Mutations in a minibinder against a DUF7674 domain-containing protein

The target is a DUF7674 domain-containing protein from Gammaproteobacteria.

Target sequence: MISGKEALNEILTLFPQLSEEVEEDEGLLHLQIGTFSHLAQSFIDSGNSGEFSKVCSLFVKLFPSADSDLENALNVSFLEHLDFIDGKCNKSWAYEAMPREMRKAWDEMEEYNAKIHGPR

Starting binder sequence: DVSVGAAEILLHAFEAFLESNKDKNPEKIEKQGRKWHKFFRIFLRAARKKARKMGDEEREQIIEELEEGSIFIQRFFRKLRKYVKRQKKKKK

Predicted structure:
Amino acid sequence: MISGKEALNEILTLFPQLSEEVEEDEGLLHLQIGTFSHLAQSFIDSGNSGEFSKVCSLFVKLFPSADSDLENALNVSFLEHLDFIDGKCNKSWAYEAMPREMRKAWDEMEEYNAKIHGPR
Amino acid sequence: DVSVGAAEILLHAFEAFLESNKDKNPEKIEKQGRKWHKFFRIFLRAARKKARKMGDEEREQIIEELEEGSIFIQRFFRKLRKYVKRQKKKKK
């Protein structure tokens, strides 16, 4: 199993620009993973397919082996925060670029949120 | 309760601010939202630091509340970012 601390070490190795913010949030895993999600969203928004691919590769490494705390954070603080719909810029490239397992996890999280929050 | 309850009260105040200012400059709303987000993160960090000094049962309860507060705050500011993004498109 991969812990939140181990996952954050891998995240910071791949994206060292997050180090200051993640270190300030030590012990607040959901804020730390949220910072990672914001970076991922910036790659989606800017069309940075190369960097987004790195995010996806790391996700599929971490998610299947995540402990329960990390799995929860990757669901509600990472996947839930990814937005692939943009009326002016077609962000569907990022949705289609996700590996099958990651896209399935994202779809399941969106389906769950629709049930909990209702039709609105 | 103290950490989550205080954060929720402040977020409700910020929601009222957004409602009162929804037709105003979206860049100003975004800038103010970033300041509030930073404030809440600092608040959560301070509460986490204090919780580490408590007894095991009290610490565990507060840590669970801090995790819920972190999730709530991030969901709120995700919605704010989406709102601001839509308002910027309307002005252009």

All structures and effects on binding are computational predictions, and none has been measured.

Trial 1 makes Q74H in binder helix 3, which seems to hurt predicted binding severely. Gln74 hydrogen-bonds to the target's Ser77 and His30 backbone and rests against Leu31, whereas the variant cannot be placed reliably on the target. A rigid ring may fit this site poorly. The starting design remains the reference.

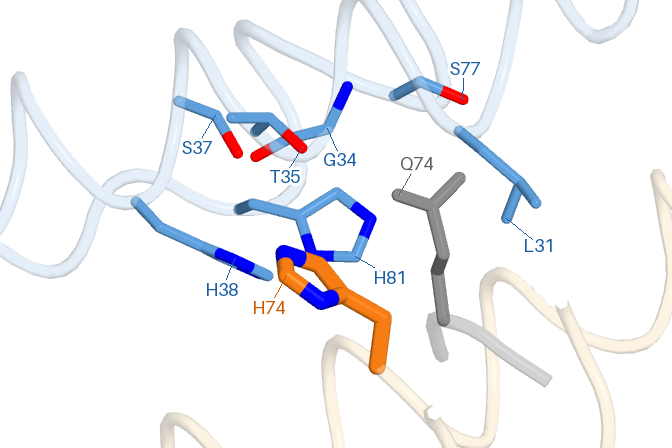
Q74H overlaid on the earlier pose near target Leu31, Gly34 and Ser77, with the old side chain gray, the new one orange and target residues blue. The close-ups each come from a single predicted structure, whose polar contacts are dashed; a bond that most other predictions lack is treated as absent in the text.

Trial 2 evaluates R48H in helix 2, which improves predicted binding. Both side chains lie against the target's Gly27 and Leu28, but the backbone hydrogen bond moves from Gly27 to Glu26. The shorter histidine may meet this loop more neatly. The variant becomes the reference.

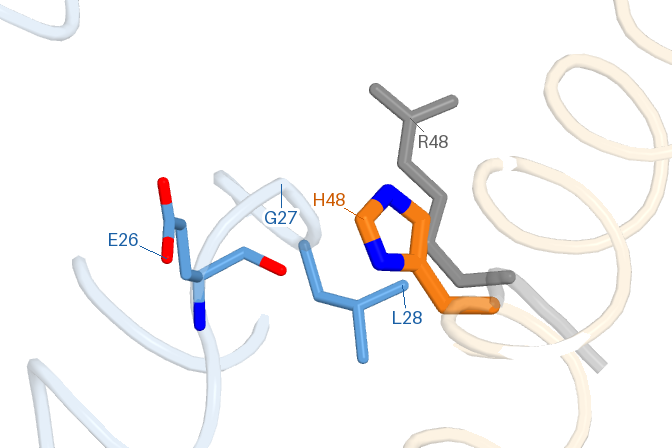
R48H beside target Glu26, Gly27 and Leu28.

In trial 3, the predicted consequence of R78Y in helix 3 is weaker binding. Arg78 hydrogen-bonds to the backbone of target Glu80 and His81. Tyrosine keeps contact with Glu80 but bonds to Glu110 and Asn113 instead. The binder's Gln74 and Arg75 gain contacts, while its Glu67 loses target His30. The new bonds apparently do not repay these losses, and Arg78 stays.

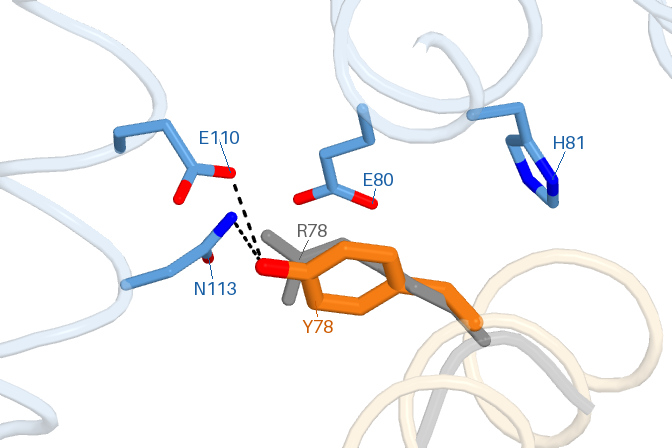
R78Y with target Glu80, His81, Glu110 and Asn113, the old binder overlaid on the new pose.

Trial 4, K82R in helix 3, gives a binder predicted to be on par with the reference. Lys82 sits near the like charge of target Arg120, while arginine only grazes Asp83 and Glu110. The charge is conserved and no firm contact forms. The mutation is not kept.

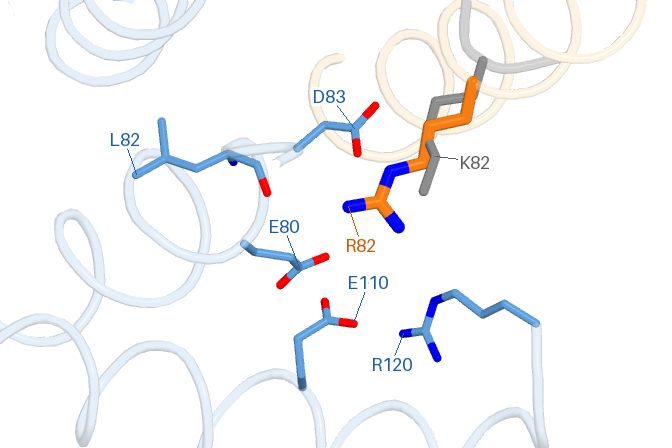
K82R near target Asp83, Glu110 and Arg120.

The R75F mutation of trial 5, also in helix 3, appears to hurt predicted binding. Arg75 lies against target Glu80 and forms a salt bridge with it. Phenylalanine cannot pair with a carboxylate and merely brushes Glu80 and His81, which probably explains the decline. Arg75 is retained.

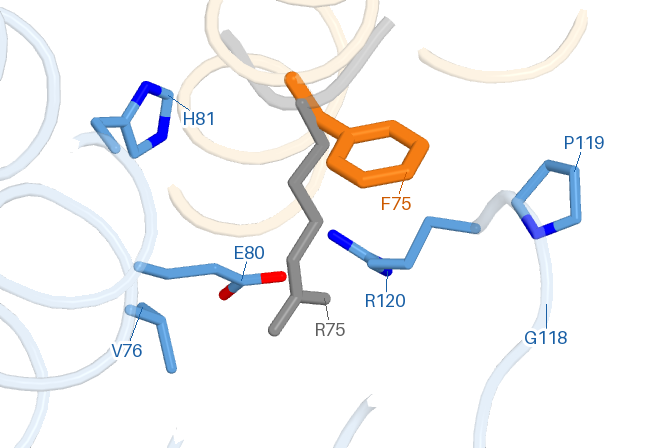
R75F near target Val76, Glu80 and His81.

Trial 6 evaluates Q74L, which helps binding in the prediction. In the current reference, Gln74 only leans on target Leu31, whereas leucine fits against His30, Leu31 and Gly34. The binder's Glu67 loses a hydrogen bond to His30. Taken with trial 1, this suggests a site that rewards a nonpolar, aliphatic side chain and accommodates a ring poorly. Leu74 joins the reference.

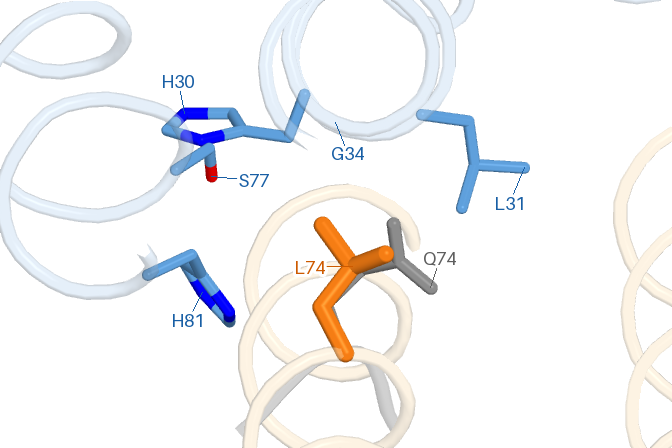
Q74L among target His30, Leu31 and Gly34.

In trial 7, the predicted consequence of I63Q+E67D, both in helix 3, is stronger binding. Ile63 has no lasting target contact, but glutamine's amide hydrogen-bonds to the backbone of target Gly27. Asp67 rests on His30 as Glu67 did. Target Leu28 loses the binder's His48 and gains its Leu44 and Leu66. The added bond and repacking may both contribute, but neither mutation is tested alone. Both are carried forward.

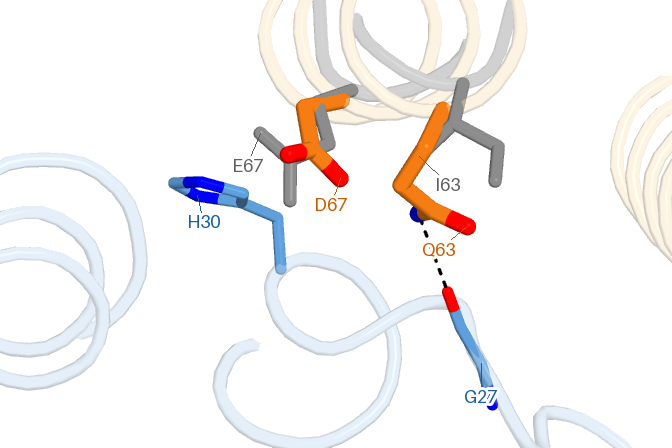
I63Q+E67D beside target Gly27 and His30.

Trial 8 combines R41T+L44A+Q63M, spanning helices 2 and 3, and the binder is predicted to be looser than the reference. Arg41 forms salt bridges with target Glu21 and Asp25 and contacts Leu31, while threonine scarcely reaches Asp25 and Leu31. Ala44 still meets Leu28, but Met63 gives up the hydrogen bond to Gly27. A new salt bridge from binder Lys85 to target Asp83 evidently does not compensate. The lost polar contacts are plausible causes, although their shares are unknown. None of the mutations is kept.

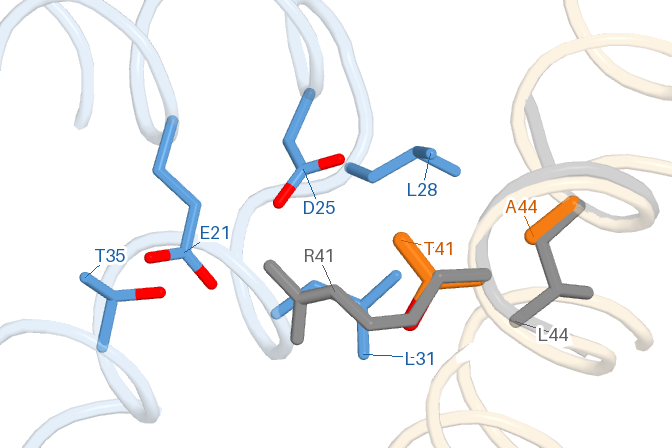
R41T and L44A near target Glu21, Asp25, Leu28 and Leu31.

In trial 9, R41S+H48K+L66I, in the same helices, seems to hurt predicted binding. Ser41 also forfeits the salt bridges to target Glu21 and Asp25. Lys48 contacts Gly27 and Leu28 but lacks histidine's bond to the Glu26 backbone, and Ile66 only skims Leu28, against which leucine was seated. The loss of Arg41 is shared with trial 8, which hints at its importance without isolating it. The reference is unchanged.

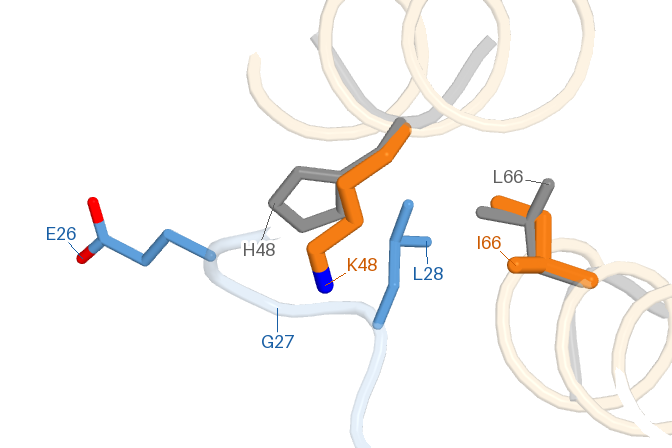
H48K and L66I beside target Glu26, Gly27 and Leu28.

Trial 10 evaluates K82H, which neither helps nor hurts predicted binding. In this reference Lys82 forms a salt bridge with target Asp83, and histidine replaces it with a hydrogen bond. One polar contact apparently serves as well as the other. Lys82 stays.

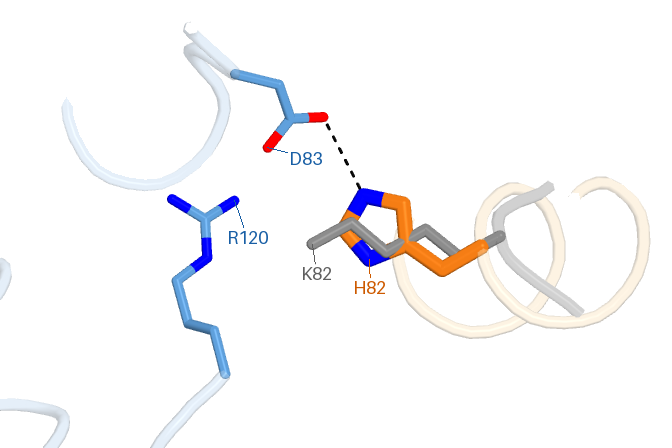
K82H near target Asp83 and Arg120.

In trial 11, the predicted consequence of R86A, toward the end of helix 3, is preserved binding. Neither arginine nor alanine engages the target steadily, so the interface has little to lose. The mutation is not adopted.

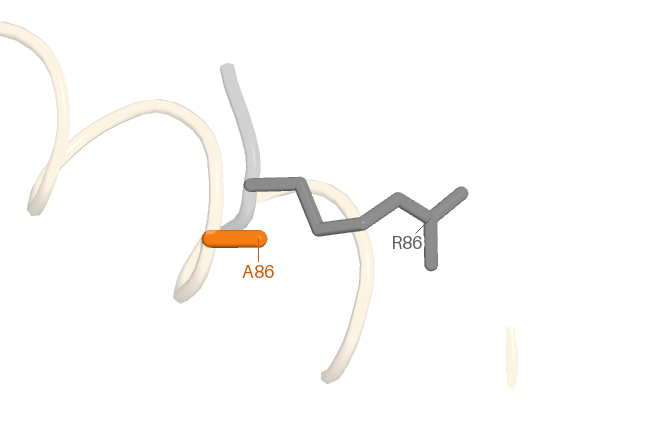
R86A, with no target residue close enough to be drawn.

Trial 12, R45Y in helix 2, yields a binder predicted to be far looser than the reference. Arg45 lies along target Glu24 and forms salt bridges with Glu24 and Asp25. With tyrosine, no dependable binding arrangement emerges. A bulky neutral ring is probably a poor substitute for a positive charge at this acidic patch. Arg45 is retained.

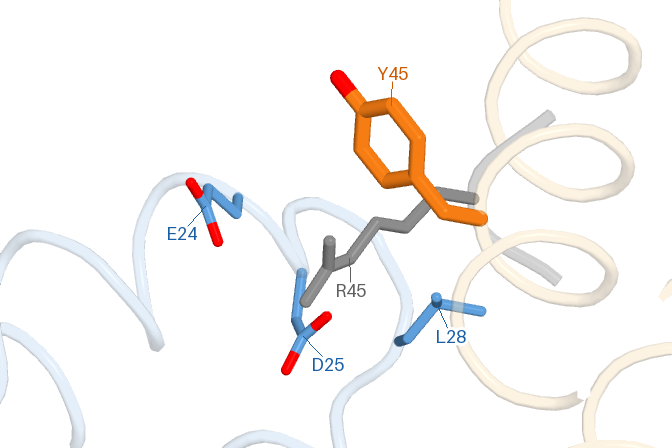
R45Y overlaid on the earlier pose beside target Glu24, Asp25 and Leu28.

The I73L mutation of trial 13, in helix 3, seems to do nothing to predicted binding. Ile73 makes no persistent target contact, and its isomer leucine just grazes target Leu31, probably too lightly to matter. Ile73 stays.

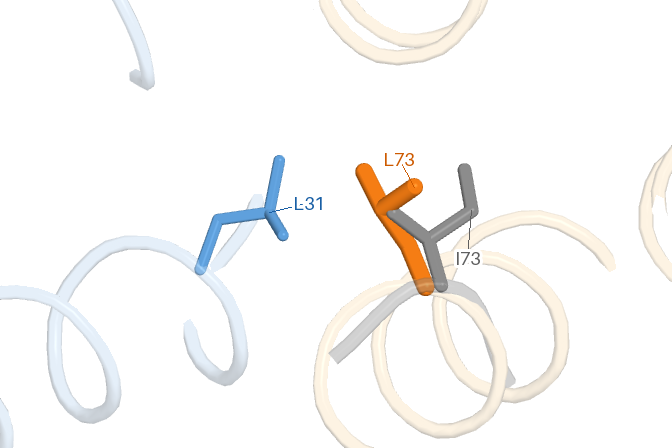
I73L near target Leu31.

Trial 14 evaluates L11R+K35A+F77Q, in helices 1, 2 and 3 respectively, which together help predicted binding. None of these positions holds a steady target contact before or after. Elsewhere, binder Ser3 gains a hydrogen bond to target Tyr112, and binder Ile73 settles against Leu31. A shift in the binder's helices is possible, but the contacts do not show how the mutations act or which matters. All three enter the reference.

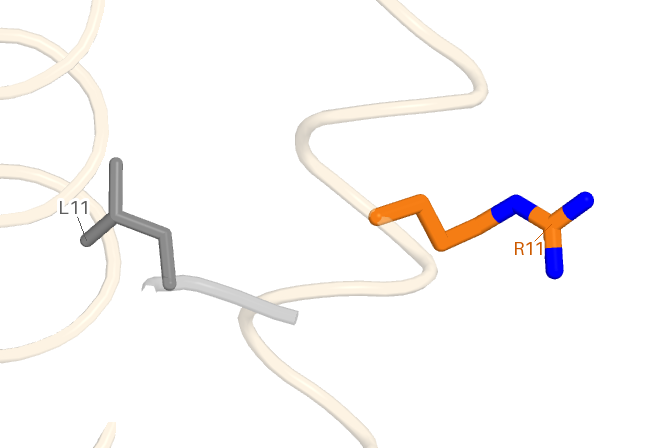
L11R, with the old binder overlaid on the new pose and no target residue close enough to be drawn.

In trial 15, the predicted consequence of N25G+R78K is preserved binding. Position 25, in a binder loop, has no stable target contact with either residue. Lys78, like arginine, hydrogen-bonds to the backbone of target Glu80 and rests on His81. In contrast to the tyrosine of trial 3, another long, basic side chain appears to fill the role. Neither mutation is kept.

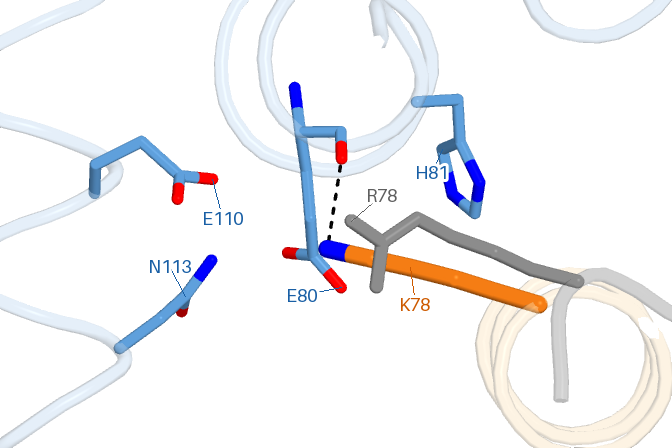
R78K beside target Glu80 and His81.

Trial 16, K82H+K85Q in helix 3, gives a binder expected to bind about as well as the reference. Lys82 now lacks a steady contact, whereas histidine bonds to target Asp83 and touches Arg120. Gln85 loses lysine's faint contact with Asp83. As in trials 4 and 10, this edge of the interface appears tolerant. The mutations are not adopted.

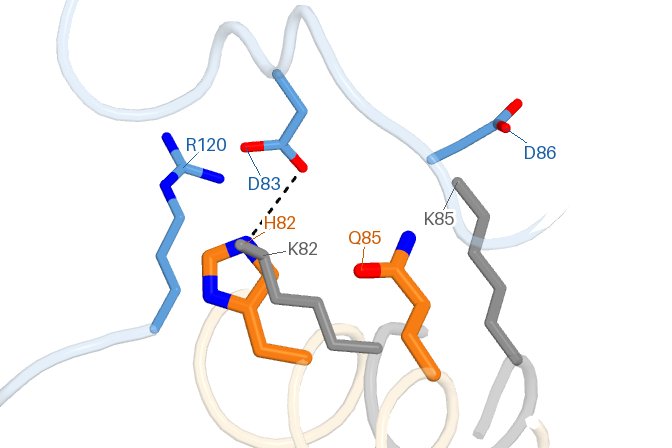
K82H+K85Q near target Asp83, Asp86 and Arg120.

The best design overall comes from trial 14 and carries L11R+K35A+R48H+I63Q+E67D+Q74L+F77Q. It is predicted to bind far better than the starting design, with a confidently modelled interface.

Final binder sequence: DVSVGAAEILRHAFEAFLESNKDKNPEKIEKQGRAWHKFFRIFLRAAHKKARKMGDEEREQIQEELDEGSIFILRFQRKLRKYVKRQKKKKK

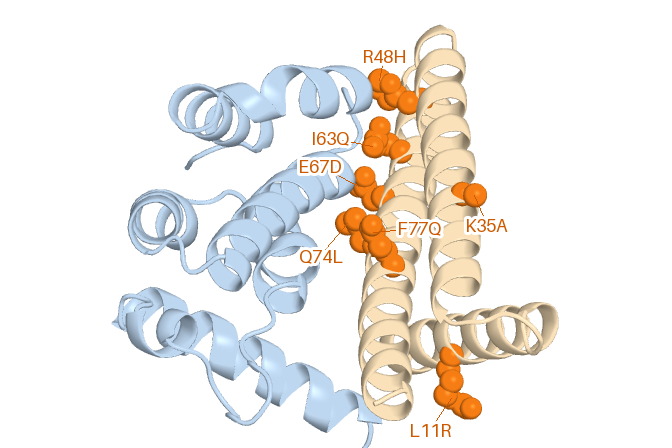
The final complex, with the target pale blue, the binder pale orange and side chains that differ from the start as orange spheres.

The predictions favor a binder that surrounds a nonpolar center with basic side chains. At the center, aliphatic Leu74 meets target Leu31 and Gly34, with binder Ser70, Ile71 and Ile73 covering Leu31, His30 and Val76, and Leu44 and Leu66 covering Leu28. On one side, arginines at binder positions 41 and 45 pair with the acidic patch of Glu21, Glu24 and Asp25. On the other, Arg75 pairs with Glu80, and arginine or lysine at position 78 bonds to its backbone. The backbone of target Glu26 and Gly27 suits hydrogen-bond donors, here His48 and Gln63, although the evidence for Gln63 comes only from combined mutations.

The predictions disfavor histidine at binder position 74, tyrosine at 45 or 78, phenylalanine at 75, and combinations that shorten Arg41 while removing a bond to the Glu26–Gly27 loop. The substitutions tried at positions 73, 82, 85 and 86 leave predicted binding about the same.